The binder covers a largely helical surface of an ArnR1-like winged helix-turn-helix domain-containing protein from Candidatus Bathyarchaeota. Aromatic rings and leucines make up much of this surface, with a serine, a glutamate and two arginines at one end.

The target sequence is: MTGKRSEFEVVADILRAAALGSKESEVMAGCGLDREAFEKYMPAMVVLKLVSVEKEEGENFYRTTSRGLEFLRFYHGLKWLLWGKKFDFLLINILTRLKKDRHPYYVR

The starting design, a 75-residue minibinder, is: MKEEVERLTREIRNAETIEELEKALMGLMIVATAMAEETRKTAPEKYEEFYQRSYQQMADLTVEGMENIARRAAQ

Co-folded model of the target and the binder:
């Protein structure tokens, strides 16, 4: 798999992985995150209070907060709507560009 | 909070790339999430209406922003 997830998808994946509480290594493995990606997202998500962190046996333990669950609800609602609109929008845009490019000599 | 929503709304409408639009939308979703959490605590009977309204407003803005990006790219 070589596709790159959007930032929205990464945030949602982390929130789902930590929903029942998860160790740092479990979040990283479950979300397919290397150290760089984990450090990009998790600290910001903790600052925004989407995820809480506690020390447990000398290791960070992450748990999605009620605010994080609320974010997930918005994300899932928008994902359903935007996927449909995004495809329609992109298709119309591509067709509009192809139509415009096919008639260069008739436009000043 | 209201000023932040207005700023993020303008950023969505004026985004030049999908990446810029996504960043502004993420910010707006974070604000909406905090407001929904507050509504759930202080006026739980109004929570579902607030969620549905916020969801629809963000969806409409996103479509508008995507259309604006496409229009600029076609020029």
């Amino acid at each position: 798999m070589t596709g790159k997830r959007s930032e929205f998808e990464v945030v949602a994946d982390i929130l789902r992985a930590a929903a029942l509480g998860s160790k740092e290594s479990e979040v990283m493995a479950g979300c397919g995150l290397d150290r760089e990606a984990f450090e990009k997202y998790m600290p910001a998500m903790v600052v925004l209070k989407l995820v809480s962190v506690e020390k447990e046996e000398g290791e960070n333990f992450y748990r999605t907060t009620s605010r994080g669950l609320e974010f997930l609800r918005f994300y899932h609602g928008l994902k359903w709507l935007l996927w449909g609109k995004k495809f329609d929008f992109l298709l119309i845009n591509i067709l509009t560009r192809l139509k415009k490019d096919r008639h260069p000599y008739y436009v000043r | 909070m209201k000023e932040e929503v207005e700023r993020l709304t303008r950023e969505i409408r004026n985004a030049e790339t999908i990446e810029e639009l996504e960043k502004a939308l993420m910010g707006l979703m974070i604000v909406a999430t905090a407001m929904a959490e507050e509504t759930r605590k202080t006026a739980p009977e109004k929570y579902e209406e607030f969620y549905q309204r916020s969801y629809q407003q963000m969806a409409d803005l996103t479509v508008e922003g995507m259309e604006n990006i496409a229009r600029r790219a076609a020029q």

The binder meets the target through its second and third helices. All structures and binding effects described here are computed rather than measured. Each candidate is made from the incumbent, the best design so far, and compared with it; its mutations are carried forward only if it takes the incumbent's place.

The first candidate combines L25R and A36G in helix 2, where L25 rests against target F8 and A36 against target E70 and F74. Binding is predicted to be much weaker. No reliable bound arrangement emerges. Arginine brings charge to a nonpolar contact, while glycine removes a methyl group and tends to loosen a helix, so either could be responsible.

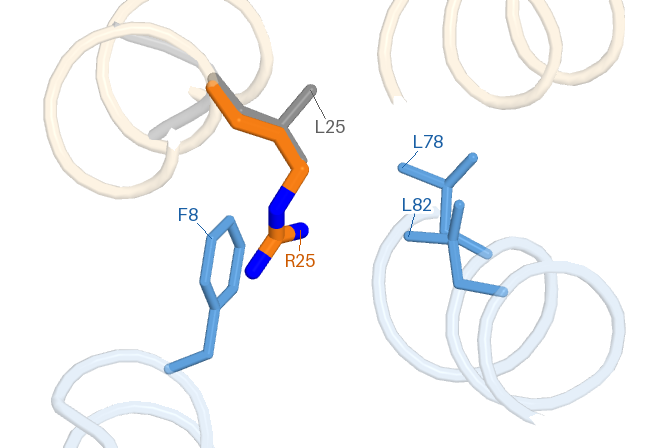
L25R is shown near target F8, L78 and L82, with the old side chain gray, the new one orange and target residues blue. Only one of the repeated predictions is pictured each time, with dashes for its possible hydrogen bonds; the text counts only contacts that most of the models share.

E22D and I30H also fall in helix 2. E22 grazes target S6 and F8, and I30 lies against target L48 and F71. Predicted engagement of the target wanes sharply, and the binder cannot be placed with confidence. A polar imidazole may be a poor partner for those two hydrophobic residues, although the shortened acid could contribute.

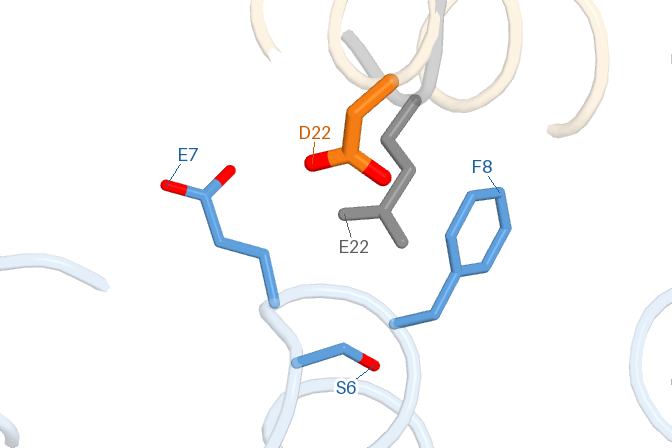
E22D is shown with target S6, E7 and F8.

I30A trims the same isoleucine beside target L48 and F71, while E67D shortens a helix 3 glutamate that has no persistent partner. The pair is predicted to be strongly affinity-reducing. The complex is too uncertain to yield contacts. Lost hydrophobic bulk is a plausible cause, but its effect cannot be separated from that of E67D.

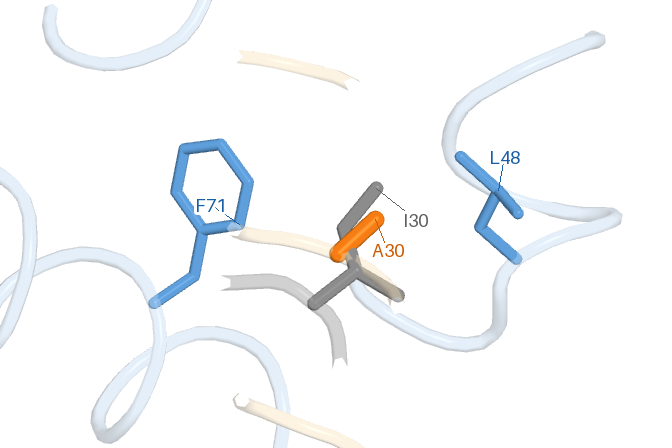
I30A is shown with target L48 and F71.

Y51Q and A73T alter helix 3. Y51 lies against target R73 and F74 and hydrogen-bonds to the R73 backbone; the binder's own A73 makes no lasting contact. Carrying both mutations, the binder is expected to interact far more weakly than the incumbent. Q51 still touches F74 and hydrogen-bonds to target E70, but loses R73, and the new threonine finds no partner. The new bond apparently cannot replace what the tyrosine supplies.

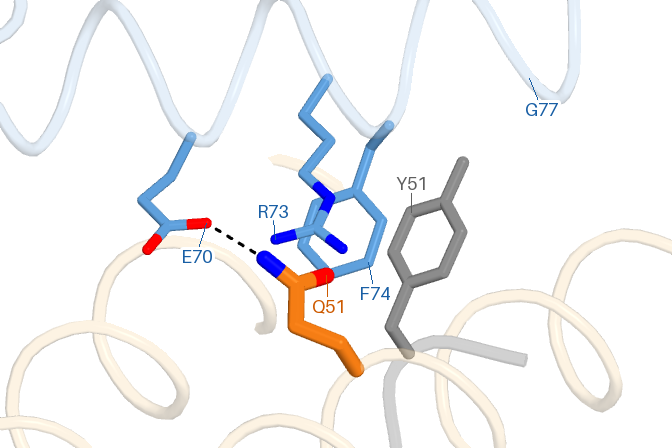
Y51Q is shown with target E70, R73, F74 and G77.

E37Q and S54P change one residue in each contacting helix. E37 hydrogen-bonds to target S66 and forms a salt bridge with target R67, while S54 sits against target F74. Modelled binding after these mutations is much weaker, with no dependable placement of the binder. Glutamine cannot form the salt bridge, and proline probably distorts helix 3.

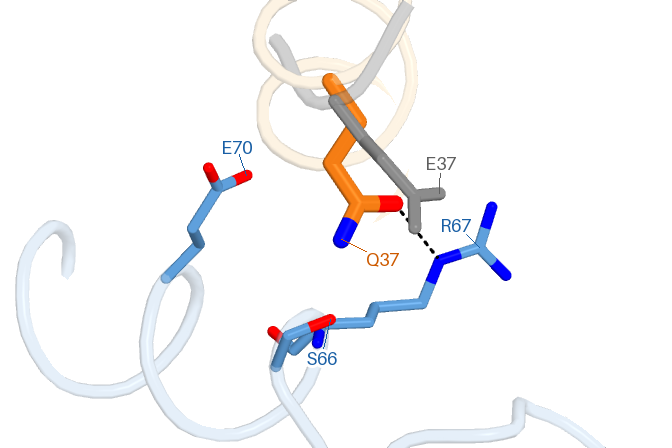
E37Q is shown with target S66, R67 and E70.

E67I, on its own, replaces the helix 3 glutamate that lacks a regular target contact. Computed engagement falls steeply. The isoleucine reaches target I94, but the binder shifts and its A36 loses touch with target E70. The new hydrophobic contact may favor a poorer overall alignment, though the contacts do not reveal what the glutamate contributes.

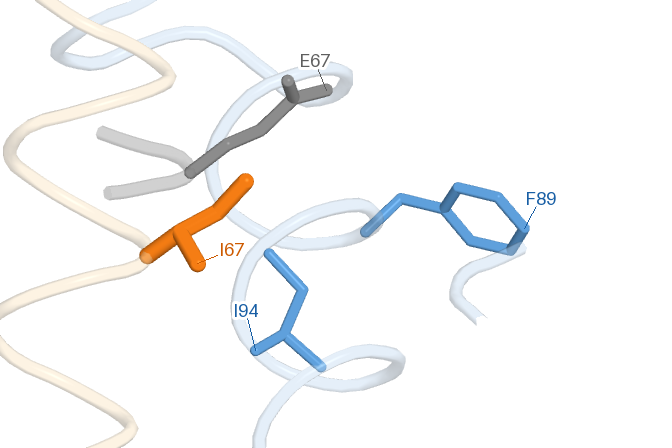
E67I is shown with target F89 and I94.

The next candidate joins M26F with A70V. M26, in helix 2, leans on target E7 and F8; A70, in helix 3, has no stable contact. The prediction classes the pair as roughly affinity-neutral, and the starting design remains the incumbent. F26 keeps F8 and exchanges E7 for target V11 and F71, while V70 stays unengaged. This patch seems to accommodate a ring without rewarding it.

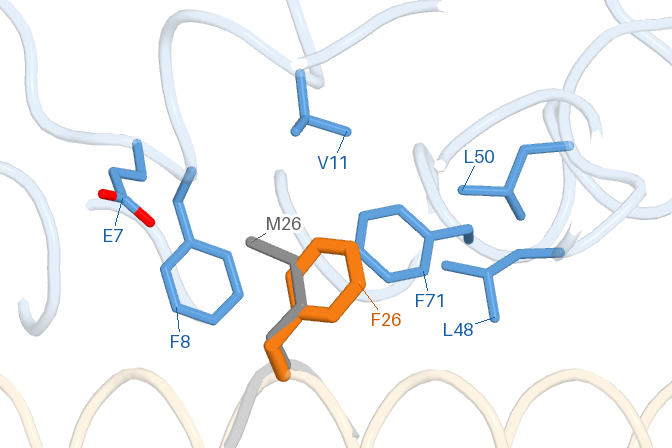
M26F is shown with target residues including E7, F8, V11 and F71.

A34F enlarges a helix 2 residue that only brushes target R67, and Y51T replaces the tyrosine against target R73 and F74. With these mutations, the modelled interaction is weaker than the incumbent's. F34 now rests on R67, but T51 retains only F74. Binder R40 also moves away from the like charge of R73. As with glutamine at position 51, losing the ring and its backbone hydrogen bond is a likely cost, though neither candidate isolates it.

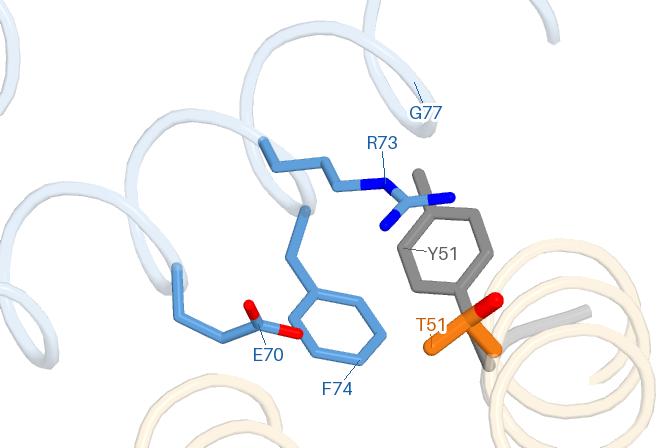
Y51T is shown with target E70, R73, F74 and G77.

E48Q changes a helix 3 glutamate that forms a salt bridge with target R73. Binding after E48Q is predicted to be weaker. Q48 holds no consistent contact with the target. Because glutamine is nearly the same size as glutamate, the charge itself is probably what matters.

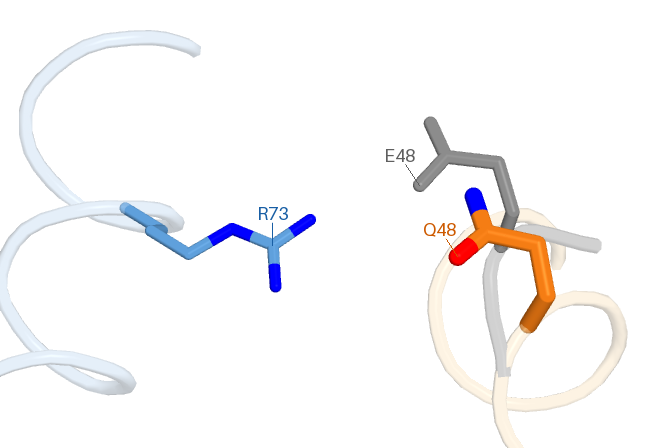
E48Q is shown with target R73.

M29Y replaces a helix 2 methionine nestled among target F8, F71, F74, Y75 and L78. Predicted engagement drops greatly, and no convincing complex forms. Methionine can bend to fit between aromatic rings, whereas a rigid, larger tyrosine with a polar tip probably cannot.

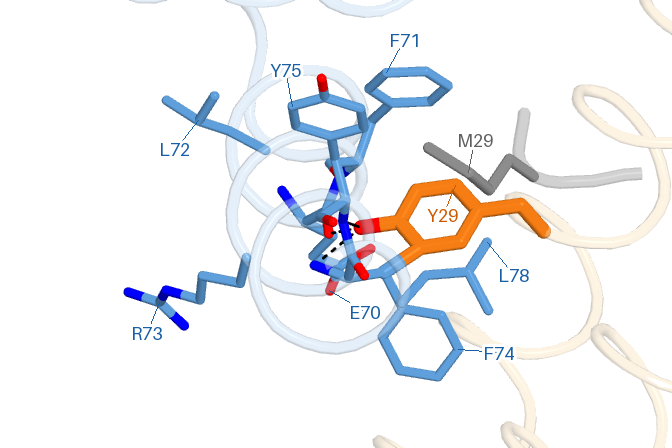
M29Y is shown with target residues including F71, F74, Y75 and L78.

A32N and V63I come together. A32, in helix 2, touches target F74, and V63, in helix 3, touches target K85. The pair is computed to be affinity-enhancing, and this candidate becomes the incumbent. N32 remains against F74, I63 merely skims target I94, and binder M29 loses its contact with target L78. These contacts do not explain the gain, and neither mutation can be credited alone.

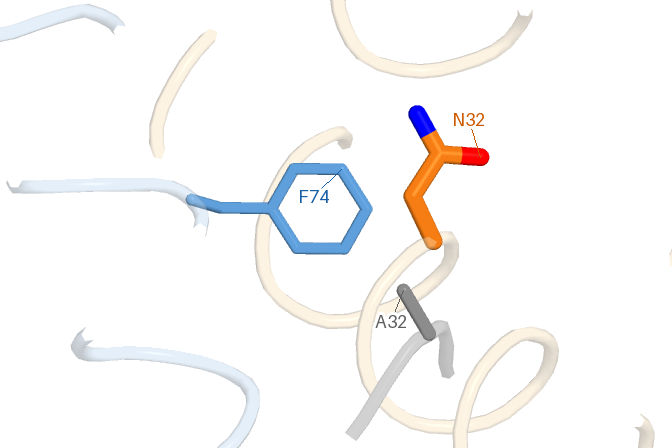
A32N is shown with target F74.

M29V revisits the methionine, now surrounded by target F8, F71, F74 and Y75. Carrying valine, the binder is expected to hold the target far more weakly than the incumbent does. Its position becomes uncertain. Hydrophobicity alone seems insufficient: a short, β-branched side chain probably cannot reach all four rings, and it is less suited to a helix.

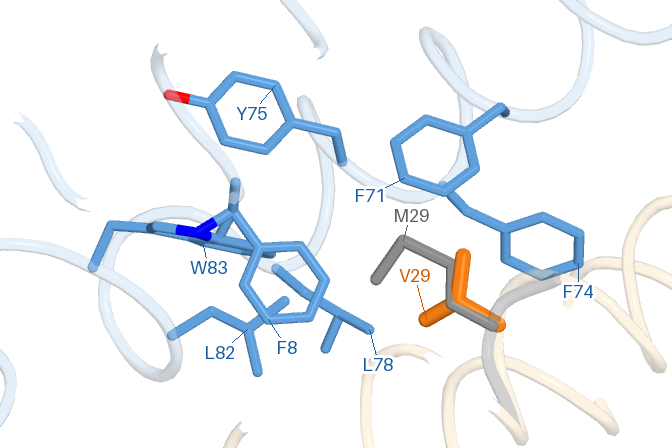
M29V is shown with target residues including F8, F71, F74 and Y75.

T33I and R40K both lie in helix 2. T33 contacts target R67, E70 and F71, while R40 forms a salt bridge with E70 and sits near the like charge of target R73. Binding after the two mutations is modelled as weaker. I33 adds target F74, but binder N32 and A36 both lose that ring, A36 also loses E70, and K40 has no regular partner. Isoleucine may crowd out its neighbors, and lysine evidently keeps arginine's charge without reproducing its pairing geometry.

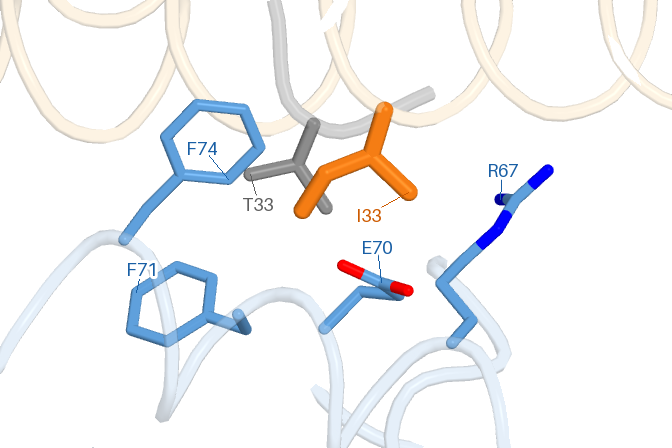
T33I is shown with target R67, E70, F71 and F74.

L25I changes a leucine that now touches target F8 and L82, and E64D shortens a helix 3 residue without a lasting contact. Predicted engagement wanes. I25 keeps only F8 and D64 remains unengaged, although binder A70 and A74 gain contacts with target I94 and L98, respectively. Branching closer to the backbone may cost position 25 its reach, but E64D could share the blame.

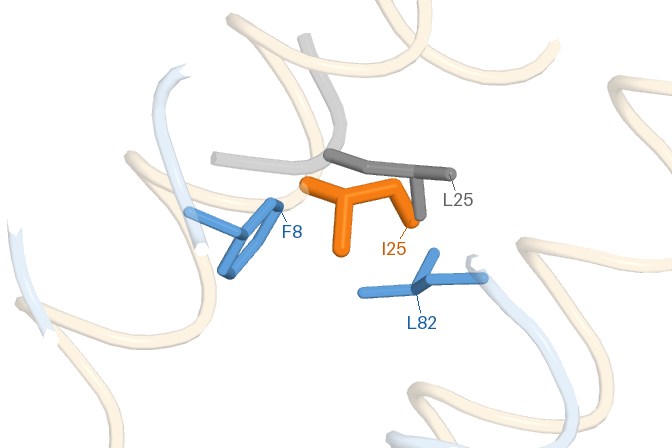
L25I is shown with target F8 and L82.

M29Q puts glutamine in place of the methionine among target F8, F71, F74 and Y75. The mutation is predicted to be severely affinity-reducing, leaving no trustworthy bound structure. Glutamine has similar length and flexibility, so the likely penalty is burying an amide where it cannot replace its hydrogen bonds to water.

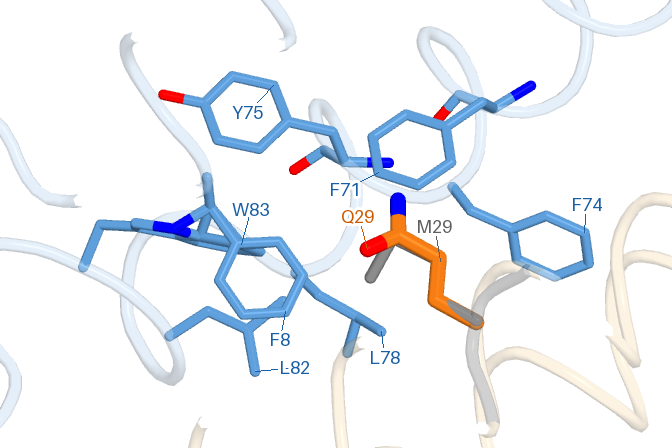
M29Q is shown with target residues including F8, F71, F74 and Y75.

S54G removes the small helix 3 side chain that touches target F74. With glycine there, the computed interaction is far weaker than the incumbent's. G54 makes no steady contact and the binder shifts: its I18 meets target L82 and W83, its E22 leaves target F8 for a salt bridge with K79, and its M29 loses F8 and Y75. Glycine, like proline, is unfavorable within a helix, so backbone stability may matter here alongside the F74 contact.

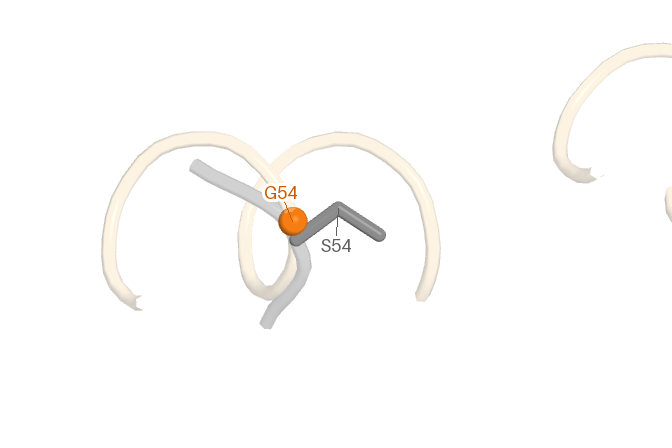
The site of S54G in the binder is shown in close-up.

Y55L replaces a helix 3 tyrosine that lies on target G77 and L78 and hydrogen-bonds to the G77 backbone. Binding after Y55L is predicted to be stronger, and the mutation is kept. Leucine gives up the hydrogen bond but touches target F74, G77, L78 and L81. Binder M29 regains L78, and binder I63 meets target L82 and K85. The more compact side chain probably lets the helices settle more snugly on this nonpolar stretch.

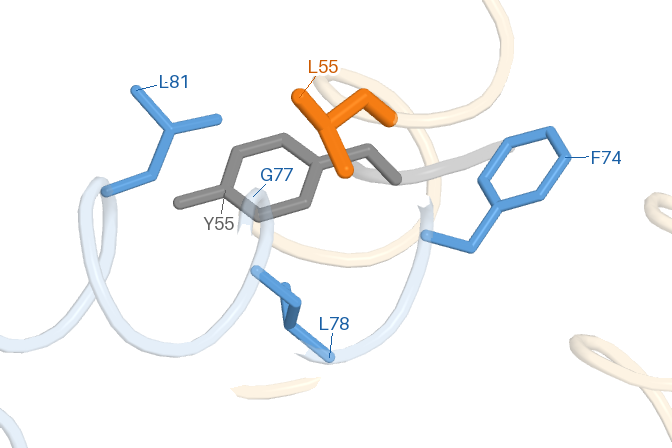
Y55L is shown with target F74, G77, L78 and L81.

The best design overall carries A32N, Y55L and V63I. Its interface is modelled with confidence, and it is predicted to bind far better than the starting design.

Its sequence is: MKEEVERLTREIRNAETIEELEKALMGLMIVNTAMAEETRKTAPEKYEEFYQRSLQQMADLTIEGMENIARRAAQ

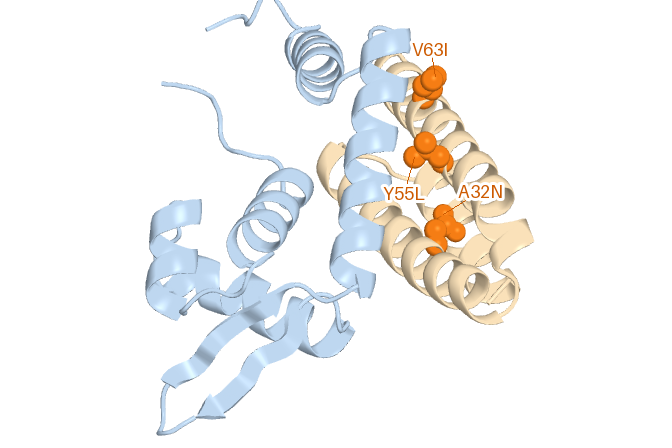
The whole final complex is shown with the target pale blue, the binder pale orange and the side chains changed by A32N, Y55L and V63I as orange spheres.

The predictions favor a binder that fills the target's aromatic cluster with a long, flexible, nonpolar side chain. Methionine at position 29 does this, whereas aromatic, short and polar replacements all fare much worse. Around it, binder L25 and I30 appear to suit the hydrophobic surface, though they were changed only in pairs, and position 26 accepts methionine or phenylalanine. Target F74 is enclosed by binder M29, N32, A36, Y51, S54, L55 and M58. Leucine is preferred to tyrosine at 55, while N32 and I63 are supported only as a combination.

At the polar end, the predictions favor complementary charges, most clearly binder E48 opposite target R73. Paired mutations also suggest keeping binder E37 opposite target R67, binder R40 opposite target E70, a modest threonine at 33, and tyrosine at 51 for the R73 backbone. The changes to avoid are polar or charged groups on the hydrophobic patch around position 29, glycine or proline within the contacting helices, and new peripheral contacts that, as with E67I, come at the price of the established fit.